# Mutating an antibody Fv against a DUF2007 protein

The target is a DUF2007 domain-containing protein from Chloroflexota.

Target sequence: MSWTYLITAPDQLIAEMWSELLSSYGVRARVRAGDTQSFLGVSAYPCRILVDEDDVDRAQELMKSELGVEFSDEP

Starting Fv, numbered sequentially along each chain: VH: EVQLVQSGAEVKKPGESLKISCKGSGYDFRFALIGWVRQMPGKGLEWMGMILVSRDKTYYSEKFKVQVTISADKSISTAYLQWSSLKASDTAMYYCARPDLSGTGSLDYWGQGTLVTVSS VL: DIVMTQTPLSLSVTPGQPASISCRSSQSLVNSLGNSFLHWYLQKPGQSPQLLIYEASNRFSGVPDRFSGSGSGTDFTLKISRVEAEDVGVYYCMQYFQRPYTFGQGTKVEIK

Here is the predicted structure of the unmutated complex.
């Protein structure tokens, strides 16, 4: 099991919502603060979501189908 | 179809309590995220706060933090905005709105608004 | 709090003519990944606000291509290439970079 970057959410509430969706489909996810502003506790801050490297493709499919999130690939 | 349906207009006197509602439909309610926006008569829009309904986790604008309570009942996909003691200055239109689920931060769906009038 | 300043606060436009609205933030709205957290809304008379432009330059679904957004950092512009009667209302910019999220004061657009 190896934690791999999936996507960056714009703030902690969105990151928590996305991680809850992934968990509801059996994809374990971790949320990590992504910049210096998170140390100050002042504002909404981008958060990285990590998943098991074996789950990356399924996580991306879920994010696309359930949330309309785009990833950087071409058809 | 995504919809946010708010409770009807209210006419109140100073000192009374009030709880208005915003019911979401047409999307997966396990992940309801609802914000509240105030518009005073003839004035602009003010963000009041938001709630992640599934976790009952709230964020308030400091201006509104002690003046209102934001809450939710996830079993019926409904968010609430509540005052314990209304003031005449609370007279305004109140909107609920949903932040875009794909994470852009835009408010892509809005309720129809609830007009609250507080007068003697 | 991030202060959002719109100019002008009011426009009176001859039908078919262009309109331009400026929005300036008191600090940058671009995160470390280059995303712009600036959105534009239109509130038509008697209606709820509706999303027009998200992330500075992207038109929301169903928004006519006469609306365009541009800008980065602290300076943003909404342009309407040819104003129509249905475009009347108050236009707001909004930042989603830092809580509390804030709106500009609004720009009222009227047809003369």
């Amino acid at each position: 099991m190896s934690w791999t970057y999936l996507i960056t959410a714009p703030d902690q509430l969105i990151a928590e919502m996305w991680s809850e969706l992934l968990s509801s489909y059996g994809v374990r996810a971790r949320v990590r603060a992504g910049d210096t502003q998170s140390f100050l506790g002042v504002s909404a801050y981008p958060c990285r979501i990590l998943v098991d490297e074996d789950d990356v493709d399924r996580a991306q499919e879920l994010m696309k189908s359930e949330l309309g999130v785009e990833f950087s690939d071409e058809p | 179809e995504v919809q946010l349906v708010q409770s009807g207009a209210e006419v109140k006197k100073p000192g009374e309590s009030l709880k208005i509602s915003c019911k979401g439909s047409g999307y997966d309610f396990r992940f309801a995220l609802i914000g509240w926006v105030r518009q005073m008569p003839g004035k602009g829009l003010e963000w009041m706060g938001m709630i992640l309904v599934s976790r009952d986790k709230t964020y308030y604008s400091e201006k509104f933090k002690v003046q209102v309570t934001i809450s939710a009942d996830k079993s019926i996909s409904t968010a609430y905005l509540q005052w314990s003691s209304l003031k005449a200055s609370d007279t305004a239109m109140y909107y609920c709105a949903r932040p875009d689920l794909s994470g852009t931060g835009s408010l892509d769906y809005w309720g129809q608004g609830t007009l609250v009038t507080v007068s003697s | 709090d991030i202060v959002m300043t719109q100019t002008p606060l009011s426009l009176s436009v001859t039908p078919g003519q262009p309109a331009s609205i400026s929005c300036r933030s008191s600090q940058s709205l671009v995160n470390s990944l280059g995303n712009s957290f600036l959105h534009w809304y239109l509130q038509k008379p008697g209606q709820s606000p509706q999303l027009l432009i998200y992330e500075a330059s992207n038109r929301f679904s169903g928004v006519p291509d006469r609306f365009s957004g541009s800008g980065s950092g602290t300076d943003f512009t909404l342009k309407i290439s040819r104003v129509e009667a249905e475009d009347v209302g108050v236009y707001y910019c909004m930042q989603y970079f830092q809580r509390p999220y804030t709106f500009g004061q609004g720009t009222k657009v009227e047809i003369k």

All structures and changes in binding here are computed predictions, and none has been measured.

## VH Ser54Arg

VH Ser54, in CDR-H2, hydrogen-bonds to target Glu20. Would a positively charged arginine make a better partner for that acid?

The variant comes out behind the starting design in the prediction, so the start remains the incumbent. The arginine cannot be placed reliably, which leaves the cause uncertain, but it may be too long for this spot.

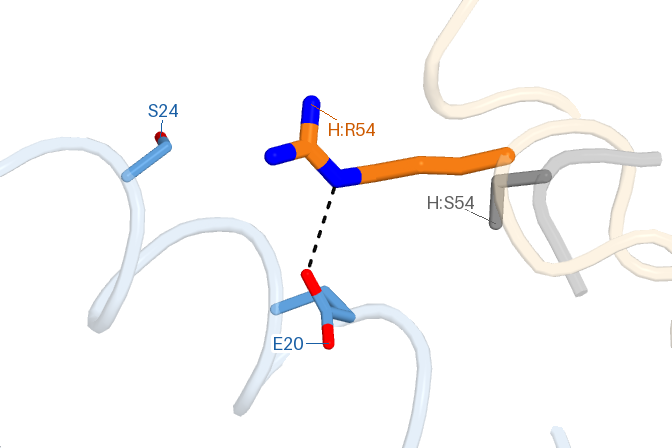
VH Ser54Arg, with the old side chain in gray, the new one in orange, and target Glu20 and Ser24 in blue. In every panel, a dashed line is a polar contact in that particular model; the text goes by what most predictions agree on, which may be fewer bonds.

## VH Asp28Asn

VH Asp28, in CDR-H1, has no consistent contact with the target. Can swapping it for its neutral amide matter?

It can: the variant ranks higher and becomes the incumbent. Asn28 only grazes target Tyr25, while VL Asn31 gains a hydrogen bond to the backbone of target Pro10. Shedding a negative charge may help against this acidic target.

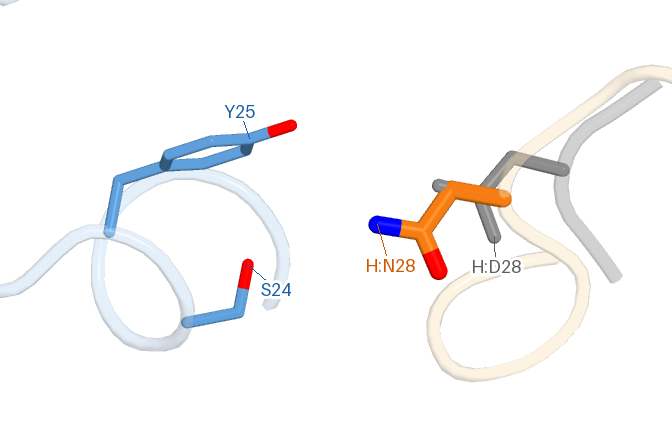
VH Asp28Asn with target Ser24 and Tyr25.

## VH Leu52Arg

VH Leu52, in CDR-H2, rests against target Met17. What happens when arginine takes over this hydrophobic contact?

The prediction is about level, and the incumbent stays. Arg52 lies against target Glu16 and Met17 and forms salt bridges with Glu16 and Glu20, while VH Ser54 switches from packing to hydrogen bonding with Glu20. However, VH Met50 loses target Leu13 and VH Leu101 loses target Met17, so lost packing may cancel the polar gains.

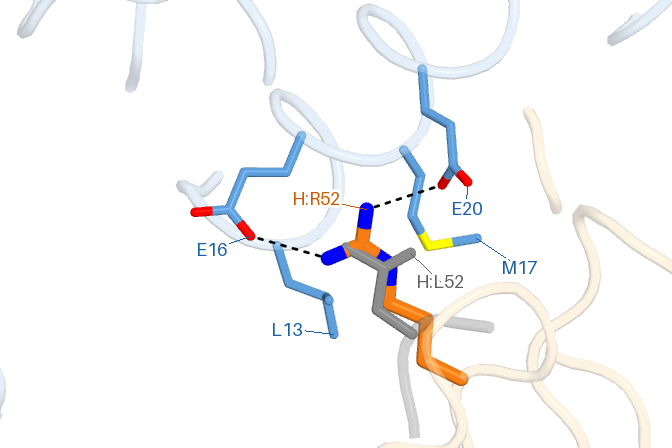
VH Leu52Arg with target Leu13, Glu16, Met17 and Glu20.

## VL Asn31Tyr + VL Arg99Val

VL Asn31, in CDR-L1, hydrogen-bonds to the backbone of target Pro10, and VL Arg99, in CDR-L3, bonds backbone to backbone with target Val42. How do tyrosine and valine fare in their places?

The pair scores below the incumbent. Tyr31 meets target Ser43, but both original bonds disappear. VL Leu33 also loses target Pro46, and VL Gln98 its bond to Ser43. These losses probably outweigh a regained bond from VH Ser54 to target Glu20, though neither mutation can be blamed alone.

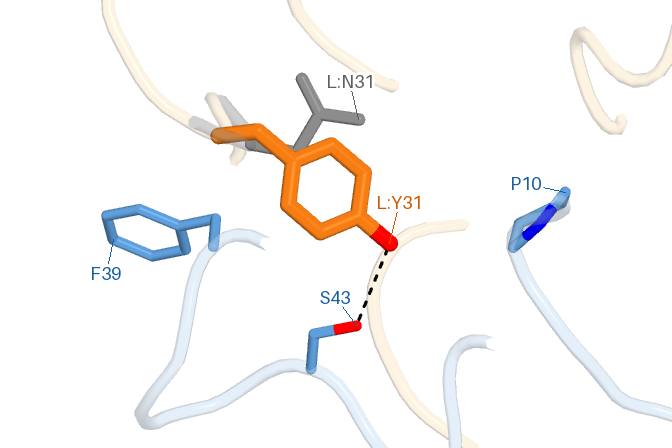
VL Asn31Tyr, with the old binder overlaid on the new pose, beside target Pro10, Phe39 and Ser43.

## VH Phe31Met

VH Phe31, in CDR-H1, leans on target Leu21. Does it matter if a flexible methionine replaces the ring?

The two rank about equally, and phenylalanine is retained. Met31 covers target Glu20, Leu21 and Ser24, while VH Ser102 and VL Arg99 gain hydrogen bonds to the target backbone at Leu67 and Gly41, respectively. This helical surface seems to accept either hydrophobic side chain.

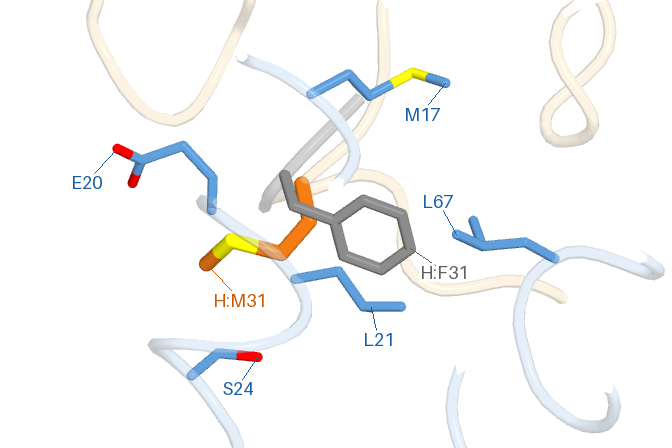
VH Phe31Met with target Met17, Glu20, Leu21, Ser24 and Leu67.

## VH Lys57Ile + VL Asn35Asp

VH Lys57, in CDR-H2, brushes target Glu16, and VL Asn35, in CDR-L1, brushes target Pro10. What follows from making the first hydrophobic and the second acidic?

The result is a poorer predicted binder with a shifted pose. Ile57 packs against target Leu13, while Asp35 finds no lasting partner. Contacts appear at target Val69 and Asp11, but others vanish at Glu20, Pro10 and Pro46. Both mutations make the Fv more negative, which may suit an acidic target badly.

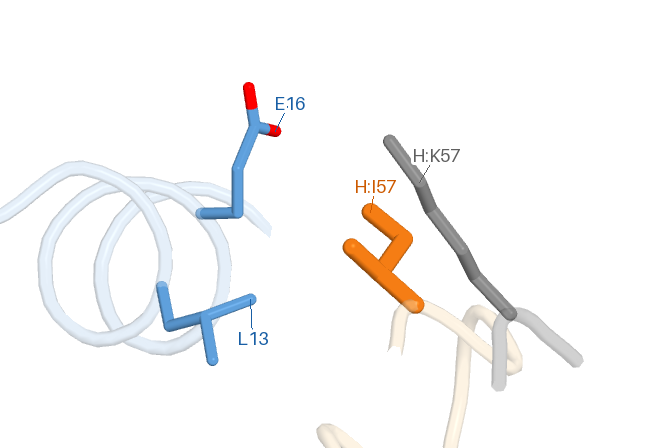
VH Lys57Ile with target Leu13 and Glu16.

## VH Leu52Arg + VH Ser102Gly

VH Leu52 contacts target Met17, while VH Ser102, in CDR-H3, skims target Trp18, Leu67, Gly68 and Val69. What does arginine do when paired with glycine?

The ranking hardly moves, and neither mutation is kept. Arg52 again bridges target Glu16 and Glu20, and Gly102 makes only faint contact. VH Ser54 gains its bond to Glu20, but packing on target Leu13 and Glu20 thins, suggesting another even trade.

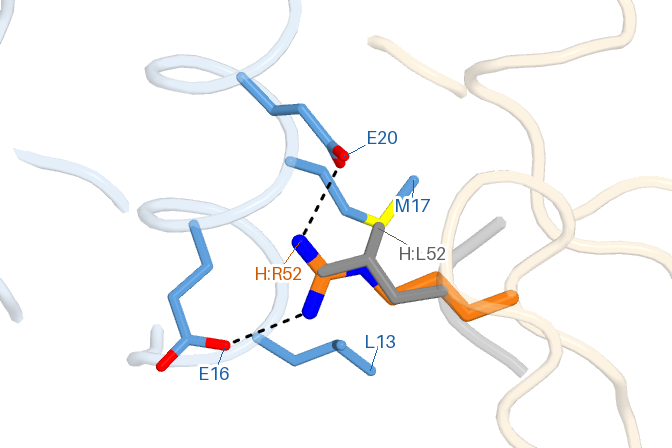
VH Leu52Arg beside target Leu13, Glu16, Met17 and Glu20.

## VH Ser102Leu

Can a larger, hydrophobic leucine make more of the light contacts between VH Ser102 and target Trp18, Leu67, Gly68 and Val69?

This variant ranks lower. Leu102 does settle against target Gly68 and Val69, but VL Asn31 loses its bond to target Pro10. Since glycine is tolerated in the preceding pair, bulk here may disturb how the Fv sits.

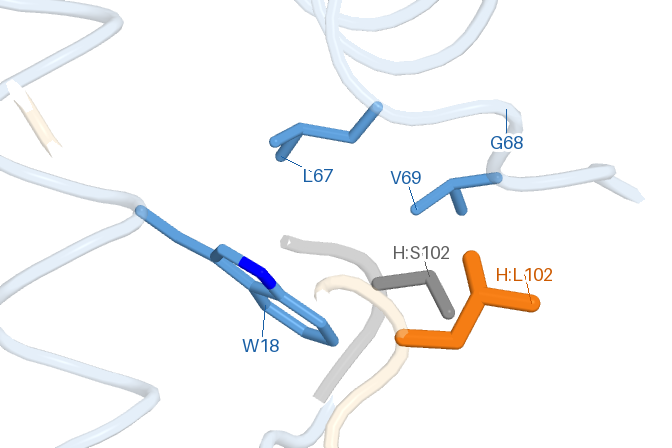
VH Ser102Leu with target Trp18, Leu67, Gly68 and Val69.

## VH Leu101Tyr

VH Leu101, in CDR-H3, nestles against target Met17 and Leu67 and makes a backbone hydrogen bond to target Trp18. How does tyrosine suit this site?

It comes out behind in the prediction, with no dependable pose to inspect. A larger ring with a polar tip may fit this hydrophobic patch poorly.

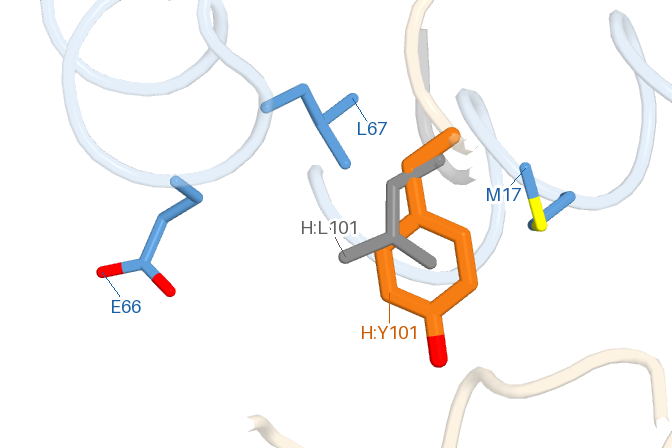
VH Leu101Tyr with target Met17, Glu66 and Leu67.

## VH Leu101Glu

What if glutamate, slimmer but charged, replaces the same leucine against target Met17 and Leu67?

It scores far below the incumbent. The pose is again uncertain, but burying a carboxylate among hydrophobic side chains is generally costly, and the target's own acids could add repulsion.

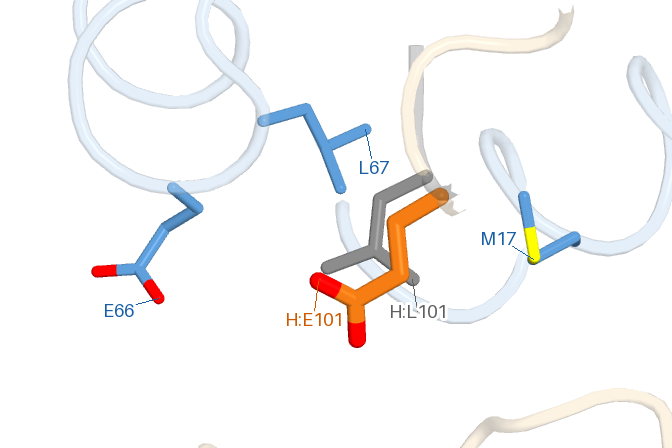
VH Leu101Glu with target Met17, Glu66 and Leu67.

## VH Leu101Phe

Phenylalanine has neither a charge nor a hydroxyl. Can it stand in for VH Leu101 on target Met17 and Leu67?

It too is a poorer predicted binder. Phe101 preserves that packing and the backbone bond to target Trp18, yet VH Leu33 comes away from target Leu13. Together, these substitutions suggest a site that prefers leucine's size and shape as well as its hydrophobicity.

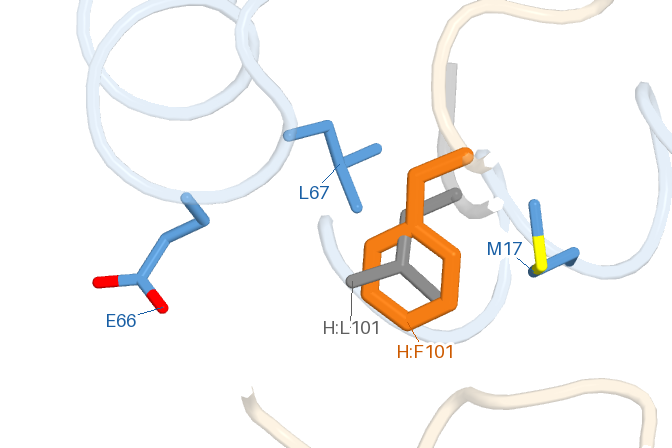
VH Leu101Phe with target Met17, Glu66 and Leu67.

## VH Ser54His

In the incumbent, VH Ser54 sits against target Glu20. How does a histidine ring compare?

Histidine ranks lower. It touches the same glutamate, so the contacts do not explain the drop. With arginine also behind, this position may simply favor a small side chain.

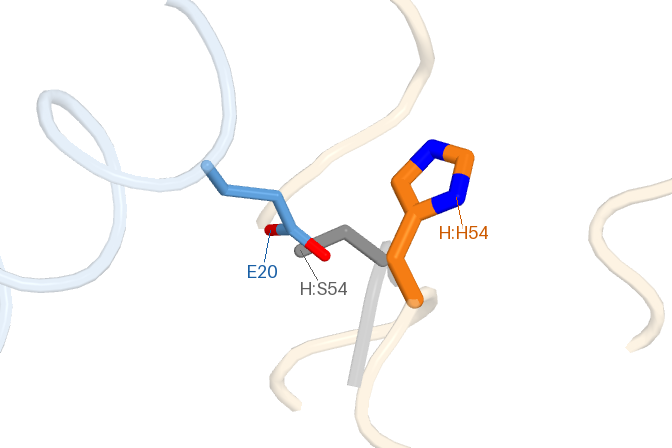
VH Ser54His with target Glu20.

## VH Ala32Ser

VH Ala32, in CDR-H1, just reaches target Met17. Does adding a hydroxyl change anything?

Serine comes out ahead in the prediction and joins Asn28 in the incumbent. The contacts offer no explanation: Ser32 still only grazes Met17, while VH Ser54, VH Leu101 and VL Asn31 lose contacts with target Glu20, Met17 and Pro10, respectively.

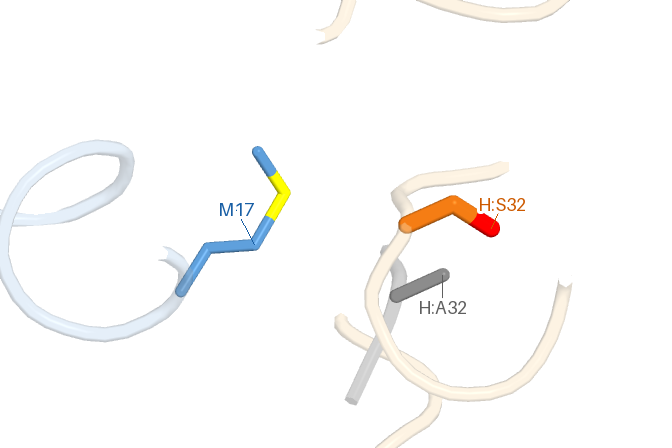
VH Ala32Ser with target Met17.

## VH Leu52Arg + VL Ser32Leu

VH Leu52 now rests on target Leu13 and Met17, and VL Ser32, in CDR-L1, lightly touches target Pro46. What comes of putting arginine at the first site and leucine at the second?

The pair scores above the incumbent, and both mutations are carried forward. Arg52 keeps target Met17 and forms salt bridges with Glu16 and Glu20, while VL Leu32 packs against target Tyr45 and Pro46. As before, VH Ser54 gains its bond to Glu20 and VH Met50 loses Leu13. Arginine's earlier ties point toward the new leucine packing as the benefit, but the background has changed and leucine is not tested alone.

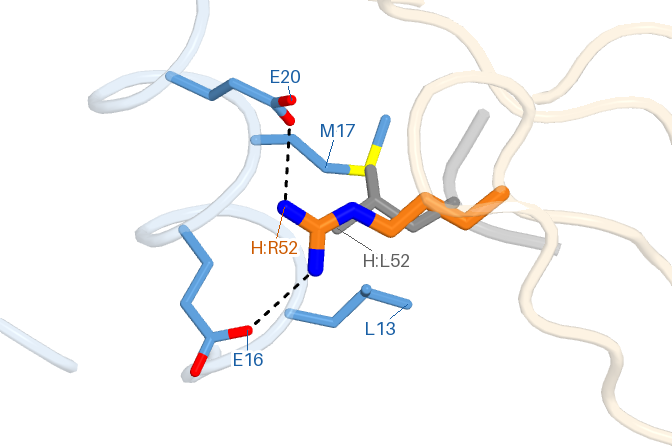
VH Leu52Arg alongside target Leu13, Glu16, Met17 and Glu20.

## VH Asp100Ser + VL Phe37Arg

VH Asp100, in CDR-H3, has no stable target contact, whereas VL Phe37, in CDR-L1, lies against target Pro10. What is the effect of trading the acid for serine and the ring for arginine?

This is a better predicted binder, and it becomes the incumbent. Ser100 still has no steady partner and Arg37 merely brushes Pro10. Elsewhere, VH Asn28, VH Arg52 and VL Leu33 gain packing on target Leu21, Leu13 and Pro10, respectively, while VL Phe97 loses target Ala44. A more positive Fv may complement the target better, though the two mutations' contributions cannot be separated.

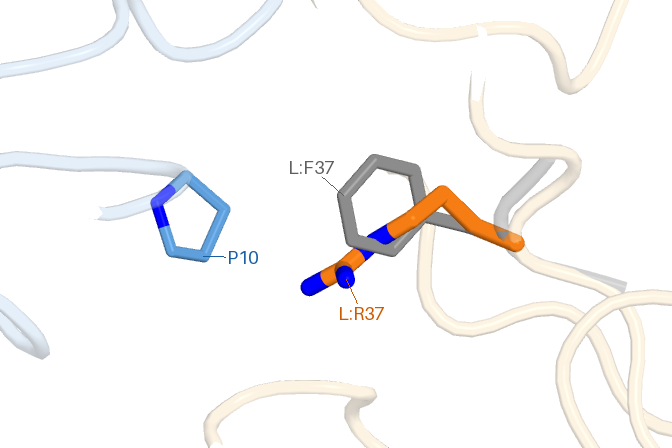
VL Phe37Arg with target Pro10.

## VH Arg55His

VH Arg55, in CDR-H2, forms a salt bridge with target Glu20. What happens with a mostly neutral histidine there?

The prediction is roughly a tie, so arginine stays. His55 packs against Glu20 and hydrogen-bonds to it, which may make up for the missing salt bridge.

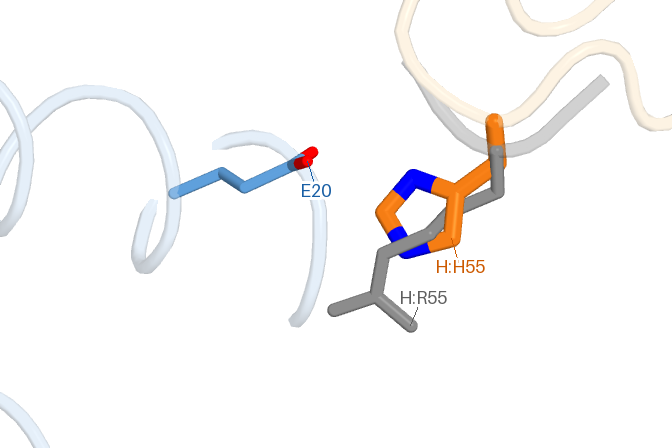
VH Arg55His with target Glu20.

## What this target wants from a binder

The best design carries VH Asp28Asn + Ala32Ser + Leu52Arg + Asp100Ser and VL Ser32Leu + Phe37Arg. It comes out far ahead of the start in the prediction, with a confidently modelled interface.

Final sequence: VH: EVQLVQSGAEVKKPGESLKISCKGSGYNFRFSLIGWVRQMPGKGLEWMGMIRVSRDKTYYSEKFKVQVTISADKSISTAYLQWSSLKASDTAMYYCARPSLSGTGSLDYWGQGTLVTVSS VL: DIVMTQTPLSLSVTPGQPASISCRSSQSLVNLLGNSRLHWYLQKPGQSPQLLIYEASNRFSGVPDRFSGSGSGTDFTLKISRVEAEDVGVYYCMQYFQRPYTFGQGTKVEIK

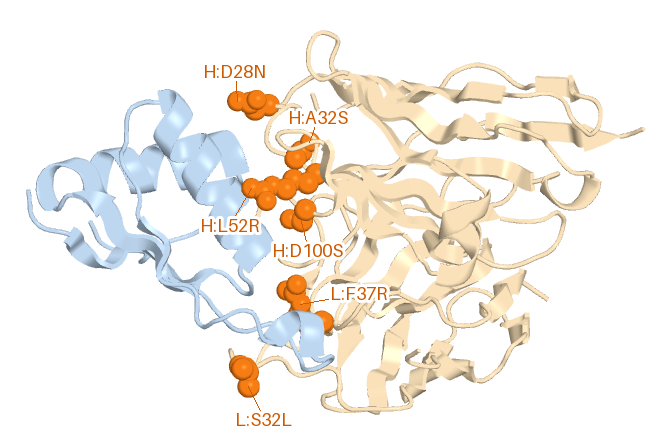
The final complex, with the target in pale blue, the Fv in pale orange and the side chains that differ from the start as orange spheres.

The predictions favor hydrophobic cover for the target's helices: VH Leu33 and Tyr59 on target Leu13, and VH Phe31, or methionine, on target Leu21. VH Leu101, which packs against target Leu67 and bonds through its backbone to Trp18, is preferred over tyrosine and phenylalanine, and strongly over glutamate. VL Leu32 and Leu33 extend the packing across target Thr8, Pro10, Tyr45 and Pro46.

Target Glu16 and Glu20 are met by positive or hydrogen-bonding side chains: VH Arg52 reaches both, while a small VH Ser54 and either arginine or histidine at VH 55 engage Glu20. New salt bridges alone do not ensure a higher rank.

Overall, the predictions favor preserving that packing and trimming negative charge around it, while avoiding bulk at VH 54 and 102 and aromatic or acidic side chains at VH 101.